Editing a minibinder against an MqsA family antitoxin

The target is a type II toxin-antitoxin system MqsA family antitoxin from Gammaproteobacteria.

Target sequence: MTINKCPECSAKLVKDKKDFTYVYKGESVTLKKLPGLYCTGCDEVIYDSAISRLINDAANILNKKVNAKEINPEFIINVRKKLGLTQQEAADIFGGGVNAFSRYETGRAVPPVSVLKLLKILDKHPELLAELKEH

Starting binder sequence: DAALALDQRTLQNLNPRQARSLVVRIVERILRRFGLSPREIERVVREILRRFDRLVDEEDENASGFQLVFLARQMAKEYVLAKQRRQQ

A model of the two together, with the target as the first chain:
């Protein structure tokens, strides 16, 4: 007979359906009654690839929703224009490639934390841009 | 349980390079505990990393470290379970 043993602790795996909660930056999403092989000896569970993809898709949706709330594309646009930079010039200075600031300013991507911190500093102290442009 | 908030927060602070390094260690541990040869471990790790790298490219900056590690662990656990079933 087929006996399914937990890869972590070797205890018996049983078919069951349990909720799975994914948490991201204080927000959460719960997928109800996910079928899987649940360990009777520890907290491990094995999902098939379809369920693993469902979990991944739900996590990605939550990540994008939460990240979009933290983005302020209008702030990024305003600072770039205040500094007198085109999107290409900003990408040359701050990195990310030719389309980076287009993506940041339309909300399709979140700038790296380092770029956001630099933009916040330059918003308050635009004269410091000259320091970033020195060789 | 994968629902522990503190563990998820720790993993979500990992950049993709850090997550990749952790994935290698976790997957190798799982496969070694099952008793796979070093050659088979290398092959399976390489395949999992190929899929990991593709996922990082497709998700751009939105994929979290927890999400990436979770998927890699599932692939390793599925491989071990499939191998167990073939041996029974």
């Amino acid at each position: 007979m087929t006996i399914n043993k937990c890869p972590e602790c070797s205890a018996k795996l049983v078919k069951d359906k349990k909720d799975f909660t994914y948490v991201y930056k204080g927000e959460s999403v719960t997928l109800k009654k996910l079928p899987g092989l649940y360990c009777t000896g520890c907290d491990e569970v094995i999902y098939d690839s379809a369920i693993s993809r469902l979990i991944n898709d739900a996590a990605n949706i939550l990540n994008k929703k939460v990240n979009a709330k933290e983005i302020n594309p209008e702030f990024i646009i305003n600072v770039r224009k205040k500094l007198g930079l085109t999107q290409q010039e900003a990408a040359d200075i701050f990195g990310g490639g030719v389309n980076a600031f287009s993506r940041y300013e339309t909300g399709r991507a979140v700038p790296p934390v380092s770029v956001l911190k630099l933009l916040k500093i330059l918003d308050k102290h635009p004269e410091l841009l000259a320091e970033l442009k020195e060789h | 349980d994968a629902a522990l908030a503190l563990d998820q927060r720790t993993l979500q602070n990992l950049n993709p390079r850090q997550a990749r390094s952790l994935v290698v260690r976790i997957v190798e541990r799982i496969l070694r505990r099952f008793g796979l040869s070093p050659r088979e471990i290398e092959r399976v790790v390489r395949e999992i990393l190929r899929r990991f790298d593709r996922l990082v490219d497709e998700e751009d900056e939105n994929a979290s470290g927890f999400q990436l590690v979770f998927l890699a662990r599932q692939m390793a656990k599925e491989y071990v379970l499939a191998k167990q079933r073939r041996q029974q």

All structures and binding outcomes described here are computed, not measured.

1. The first design edits the binder's glutamine 12 to asparagine, glutamate 61 to arginine and glutamate 78 to arginine. Gln12 touches target Tyr22, Val23 and Tyr24, loop residue Glu61 has no lasting contact, and Glu78, on helix 5, meets target Asp48 and Ser49. In silico, the design outperforms the start and becomes the template for further edits. Asn12 retains only a hydrogen bond to Val23, and Arg61 stays free. Arg78 lies against Asp48 and Ser49 and hydrogen-bonds to target Ser52 and the Tyr47 backbone. A positive charge probably suits acidic Asp48, though this design cannot separate the edits.

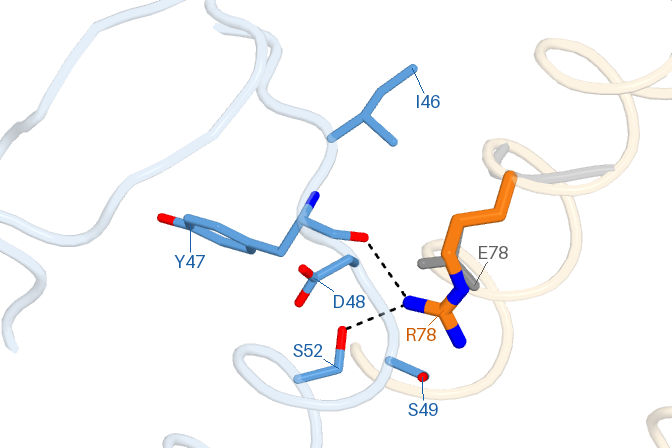
Glutamate 78 to arginine near target Asp48 and Ser52, with the old side chain gray, the new one orange and target residues blue. In every panel, a dashed line is a polar contact in that particular model; the text counts only contacts that most of the models share.

2. On helix 4, the edit glutamate 59 to glycine removes a side chain that hydrogen-bonds to target Asn60. The result outperforms the template in silico and replaces it. Gly59 only grazes target Asn60 and Lys64, but binder Glu58 gains a salt bridge to target Arg53, and binder Phe70 reaches target Phe20. The benefit may be indirect, with glycine letting the helix settle differently.

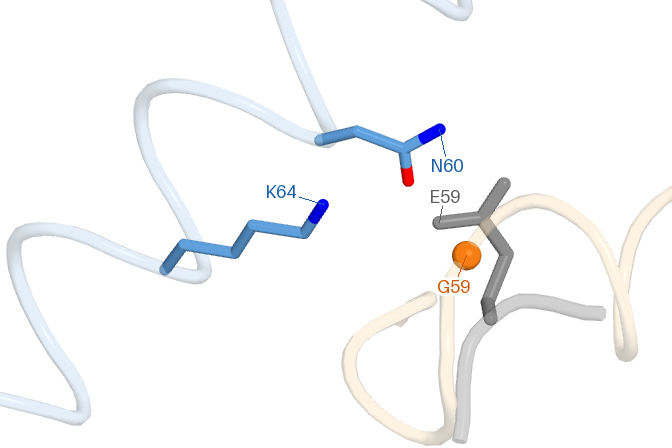
Glutamate 59 to glycine, beside target Asn60 and Lys64.

3. Next come isoleucine 30 to lysine, arginine 73 to aspartate and glutamine 74 to leucine. Ile30, on helix 3, skims target Glu8. On helix 5, Arg73 pairs with target Glu8 and Glu44, while Gln74 hydrogen-bonds to the target backbone at Val45 and Tyr47. The design ties in silico, so the template stays. Lys30 forms a salt bridge with Glu8, perhaps offsetting Asp73's repulsion from Glu44 and the bonds lost as Leu74 simply rests on target Ile46 and Tyr47.

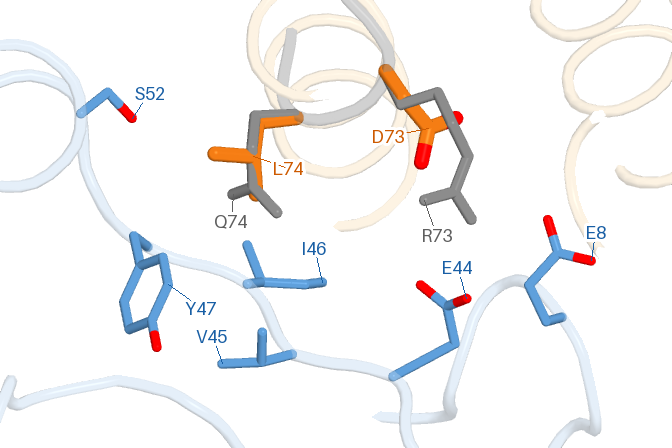
Glutamine 74 to leucine and arginine 73 to aspartate, near target Glu44, Ile46 and Tyr47.

4. Changing arginine 73 to lysine alters only the partner of target Glu8 and Glu44. Computed performance is level, and the edit is dropped. Lysine makes the same salt bridges, so either positive side chain appears to serve.

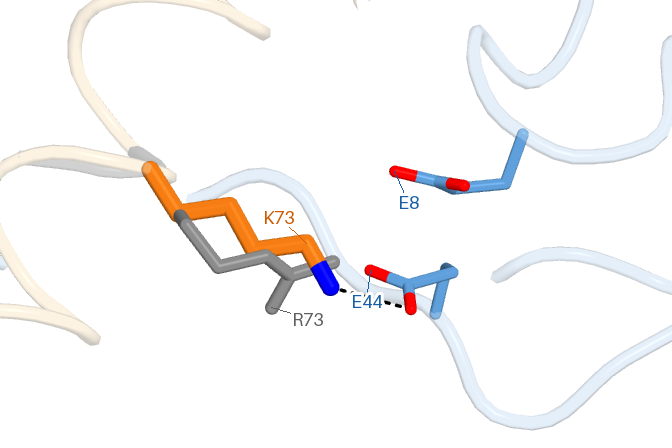
Arginine 73 to lysine, with target Glu8 and Glu44.

5. This design combines arginine 29 to lysine, alanine 63 to valine and leucine 71 to glutamine. Arg29, on helix 3, pairs with target Glu8, loop residue Ala63 brushes target Asn60 and Asn63, and Leu71, on helix 5, sits against target Ser52 and Asn56. It matches the template in silico and is set aside. Lys29 loses the salt bridge, Val63 remains peripheral, and Gln71 hydrogen-bonds to the Ser52 backbone, possibly making up for leaving Asn56.

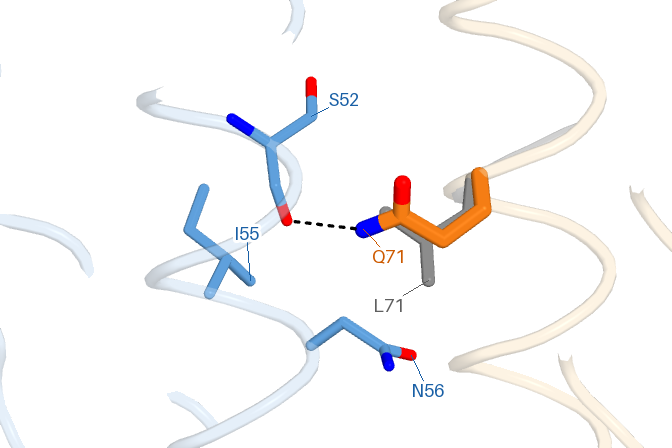
Leucine 71 to glutamine, near target Ser52, Ile55 and Asn56.

6. The edit arginine 78 to glutamate restores the starting residue where arginine contacts target Tyr47, Asp48, Ser49 and Ser52. This design underperforms in silico, so arginine stays. Glu78 bonds to the Ser49 backbone but gives up Tyr47 and Ser52 and puts a negative charge beside Asp48. The reversal isolates position 78, suggesting that arginine contributes to the first design's gain.

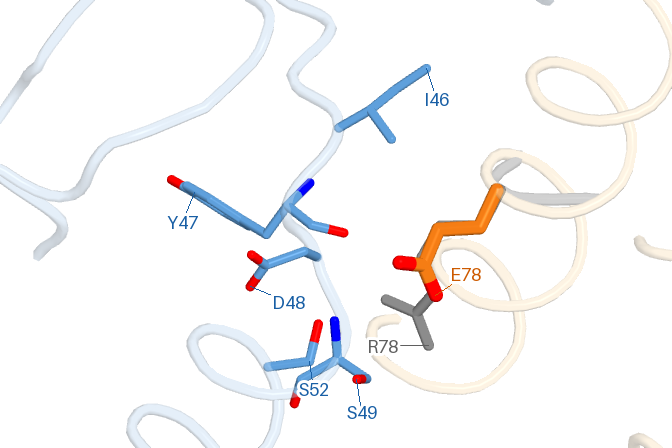
Arginine 78 to glutamate, among target Tyr47, Asp48, Ser49 and Ser52.

7. On helix 5, lysine 77 to methionine replaces a residue that lies against target Pro7 and Ile46, pairs with Glu44 and bonds to the Val45 backbone. The outcome in silico is a tie, leaving the template unchanged. Met77 loses the polar interactions but rests against Pro7, Glu44 and Ile46, so a long side chain filling this space may be enough.

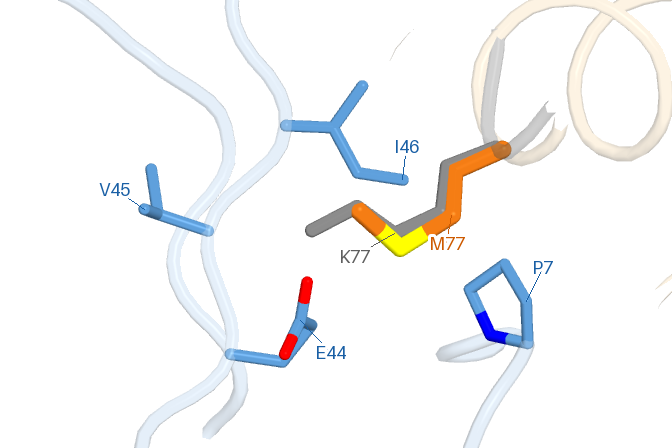
Lysine 77 to methionine, with target Pro7, Glu44, Val45 and Ile46.

8. Here the edits are arginine 33 to glutamine, leucine 55 to tyrosine and glutamine 74 to lysine. Arg33, on helix 3, engages target Glu8 through both charge and backbone, Leu55, on helix 4, skims target Asn56, and Gln74 bonds to target Val45 and Tyr47. The design underperforms heavily in silico and is discarded. Gln33 merely leans on Glu8, Tyr55 stays marginal, and Lys74 leaves the backbone for target Ser52. Losing those backbone bonds may matter, though no edit is isolated.

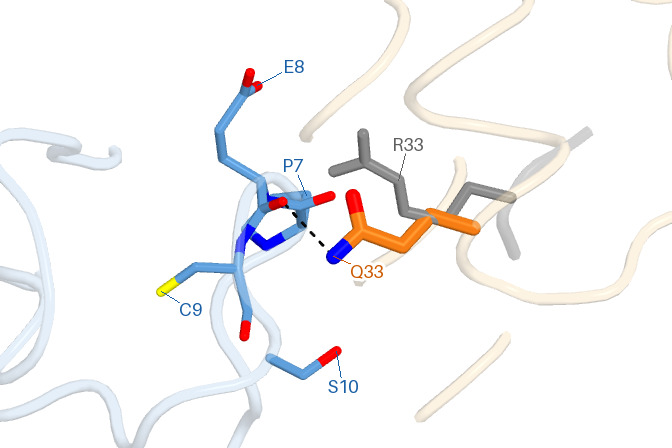
Arginine 33 to glutamine, near target Pro7, Glu8, Cys9 and Ser10.

9. Asparagine 62 to arginine accompanies phenylalanine 66 to tryptophan and glutamine 67 to histidine. Loop residue Asn62 contacts target Asn63, Lys64 and Asn67. On helix 5, Phe66 rests on target Tyr22, and Gln67 hydrogen-bonds to target Asn56, Asn60 and Asn63. In silico, the design underperforms by a wide margin and is dropped. Arg62 detaches, Trp66 adds target Phe20 and Ala59, and His67 hydrogen-bonds only to the Asn60 backbone. Binder Ser64 also loses target Tyr22 and Tyr24, so together the larger residues may dislodge the loop.

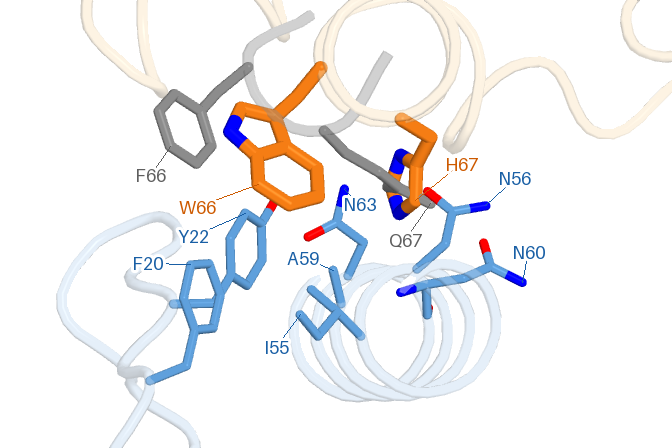
Glutamine 67 to histidine and phenylalanine 66 to tryptophan, near target Phe20, Tyr22, Ala59 and Asn60.

10. The edits are arginine 29 to phenylalanine, alanine 63 to tryptophan and leucine 81 to phenylalanine. Arg29 pairs with target Glu8, Ala63 brushes target Asn60 and Asn63, and Leu81, on helix 5, touches target Asn4 and Ile46. The combination greatly underperforms in silico, and the template stands. Phe29 has no stable partner and Trp63 hardly any. Phe81 adds target Leu13 and Leu37, but binder Val80 loses target Pro7, and binder Gln84 its bond to target Lys5. Added bulk may shift the helix, although the responsible edit is unknown.

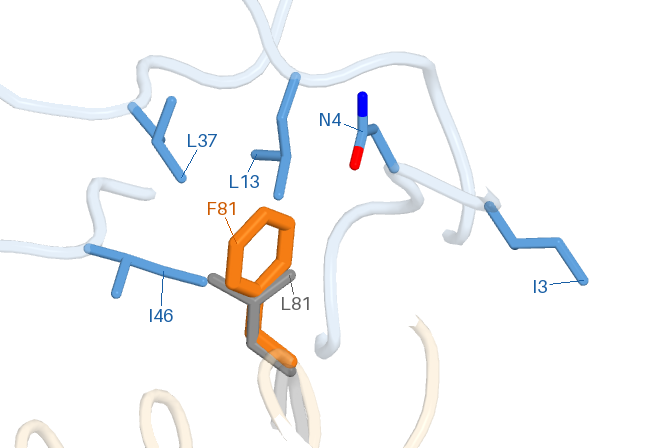
Leucine 81 to phenylalanine, among target Asn4, Leu13, Leu37 and Ile46.

11. Editing glutamine 74 to asparagine shortens the amide that bonds to target Val45 and Tyr47. The design draws level in silico and is not kept. Asn74 holds the Tyr47 backbone and trades Val45 for target Ser52, whose bond to binder Arg78 disappears. The exchange seems roughly even.

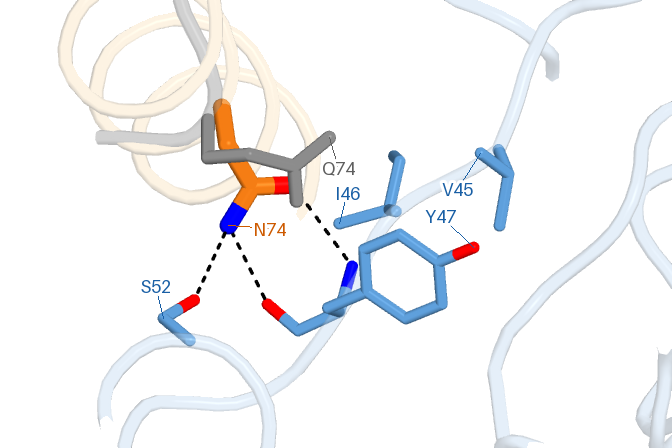
Glutamine 74 to asparagine, with target Val45, Tyr47 and Ser52.

12. With arginine 29 to valine, a partner of target Glu8 becomes small and nonpolar. The computed result is comparable, and the template remains. Val29 makes no lasting contact, suggesting that this salt bridge is dispensable, perhaps because binder Arg33 and Arg73 also pair with Glu8.

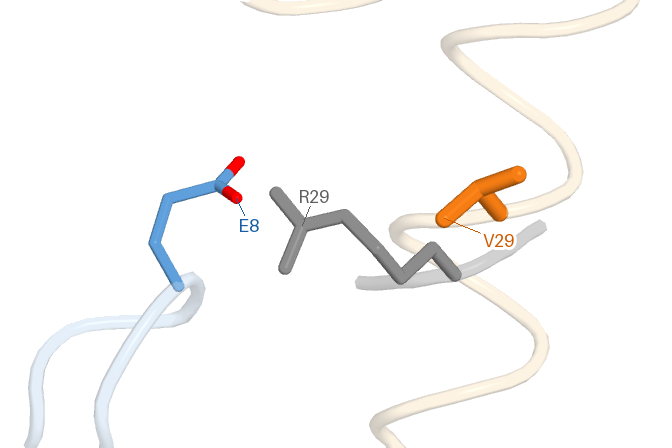
Arginine 29 to valine, beside target Glu8.

13. This design joins arginine 33 to lysine, leucine 55 to methionine and lysine 77 to methionine. Arg33 engages target Glu8, Leu55 skims target Asn56, and Lys77 meets target Pro7 and Glu44 through Ile46. It ties in silico and is set aside. Lys33 keeps only the Glu8 backbone bond, Met55 stays marginal, and Met77 again preserves the packing. A new salt bridge from binder Asp60 to target Lys64 may offset the lost charge pairs.

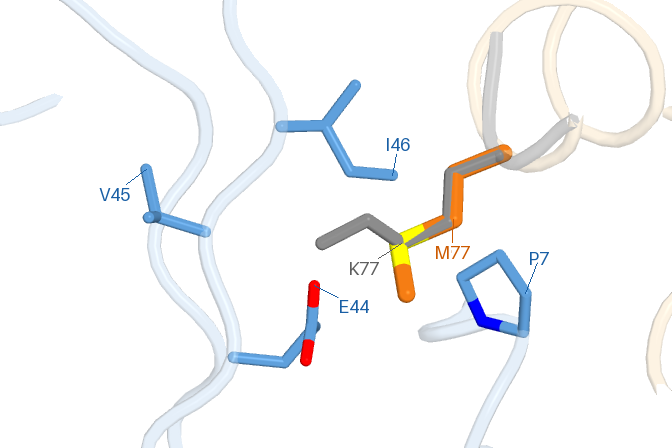
Lysine 77 to methionine, near target Pro7, Glu44 and Ile46.

14. Arginine 29 to lysine now appears alone, changing the residue paired with target Glu8. Performance in silico holds steady, and the edit is not adopted. Despite its charge, Lys29 loses the contact, again implying that this salt bridge adds little.

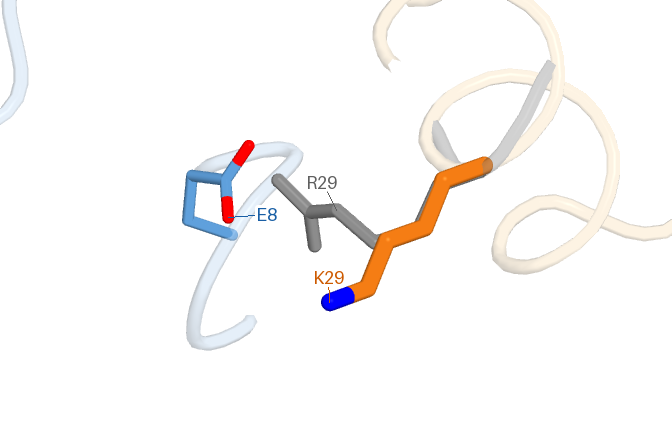
Arginine 29 to lysine, with target Glu8.

15. The edit glutamine 74 to tyrosine puts a ring where the amide bonds to target Val45 and Tyr47. The design underperforms severely in silico and is discarded. Tyr74 lies against target Ser49 and Ser52 instead, while binder Phe70 loses target Phe20 and binder Leu71 loses Ser52, as in design 8. Leucine also lacks the backbone bonds yet is tolerated in design 3, so the likelier problem is a longer side chain leaving Tyr47 and disturbing its neighbors.

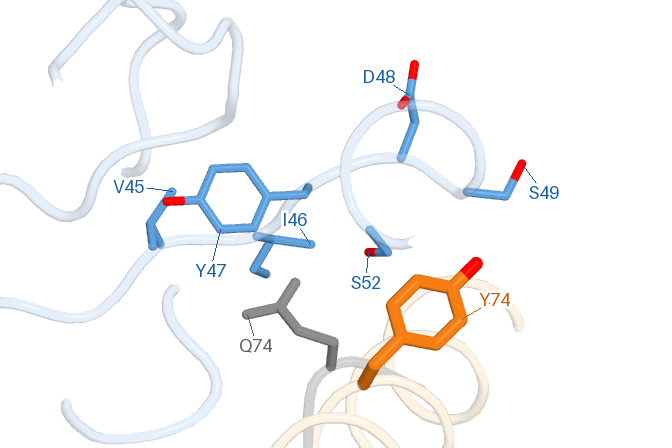
Glutamine 74 to tyrosine, among target Val45, Tyr47, Ser49 and Ser52.

16. At the binder's C terminus, glutamine 88 to asparagine shortens a residue bonded to the backbone of target Ile3. The design is on par in silico, so the template is retained. Asn88 only grazes target Thr2 and Ile3. Chain ends are often mobile, which may make this bond cheap to lose.

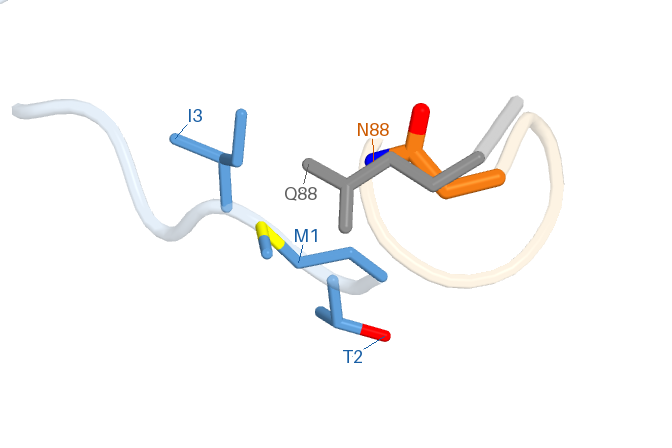
Glutamine 88 to asparagine, near target Met1, Thr2 and Ile3.

17. On helix 2, glutamine 8 to leucine replaces a residue that touches target Val23 and bonds to its backbone. The computed outcome is much the same, and glutamine stays. Leu8 finds no stable partner, so this contact appears optional.

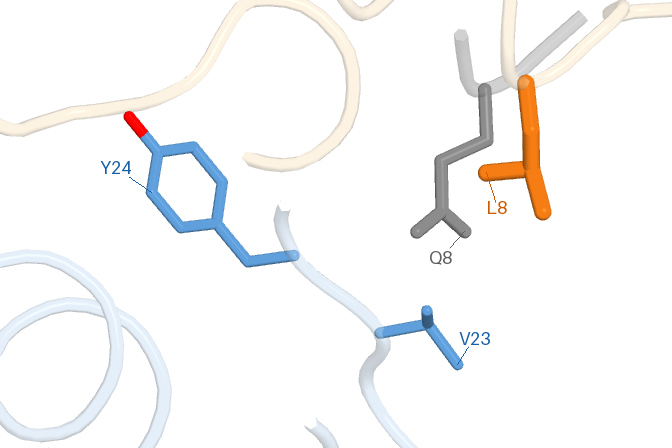
Glutamine 8 to leucine, beside target Val23 and Tyr24.

18. Glutamine 8 to arginine comes with arginine 33 to aspartate and serine 64 to arginine. Gln8 bonds to target Val23, Arg33 to target Glu8, and loop residue Ser64 to target Tyr22 while touching Tyr24. In silico, the design matches the template without replacing it. Arg8 still touches Val23, Asp33 loses Glu8, and Arg64 hydrogen-bonds to Tyr24. Either the lost contacts matter little or the new bond compensates.

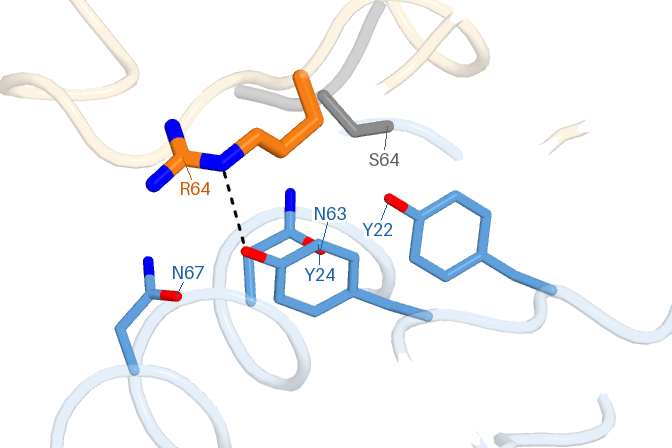
Serine 64 to arginine, with target Tyr22, Tyr24, Asn63 and Asn67.

19. The edit glutamine 67 to isoleucine removes an amide bonded to target Asn56, Asn60 and Asn63. The result is a tie in silico, and the template stands. Ile67 nestles against target Tyr22 and Ala59, so nonpolar packing may substitute for hydrogen bonding here.

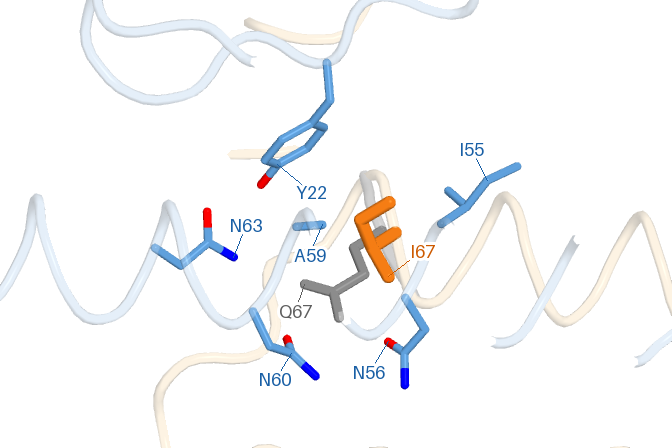
Glutamine 67 to isoleucine, among target Tyr22, Asn56, Ala59 and Asn60.

The best overall is design 2, which far outperforms the start in silico and has a confidently predicted interface. It carries glutamine 12 to asparagine, glutamate 59 to glycine, glutamate 61 to arginine and glutamate 78 to arginine.

Final binder sequence: DAALALDQRTLNNLNPRQARSLVVRIVERILRRFGLSPREIERVVREILRRFDRLVDEGDRNASGFQLVFLARQMAKRYVLAKQRRQQ

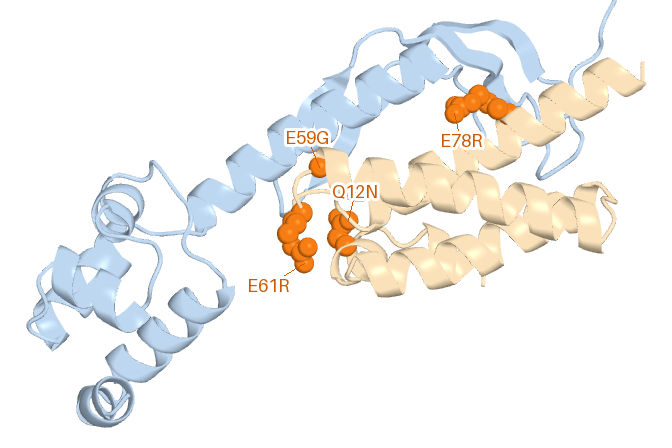
The final complex, with the target pale blue, the binder pale orange and side chains that differ from the start as orange spheres.

For this target, the predictions favor an interface carried by binder helix 5 and the loop before it. They favor arginine over glutamate at 78, beside target Asp48, and glycine over glutamate at 59. Position 74 suits a medium-sized side chain that stays against target Tyr47, such as glutamine or asparagine. Binder Phe66, Phe70, Leu71, Val80 and Leu81 supply the modelled nonpolar packing, and Asn62 and Ser64 attach the loop, though none is tested alone. Positive residues face target Glu8 and Glu44, but individual salt bridges there appear expendable, and binder positions 8, 29, 67, 77 and 88 tolerate the single edits tried. The predictions argue strongly against tyrosine at 74 and, with less certainty about the cause, against combinations that put lysine there or add bulk at 62, 66 and 67, or at 63 and 81.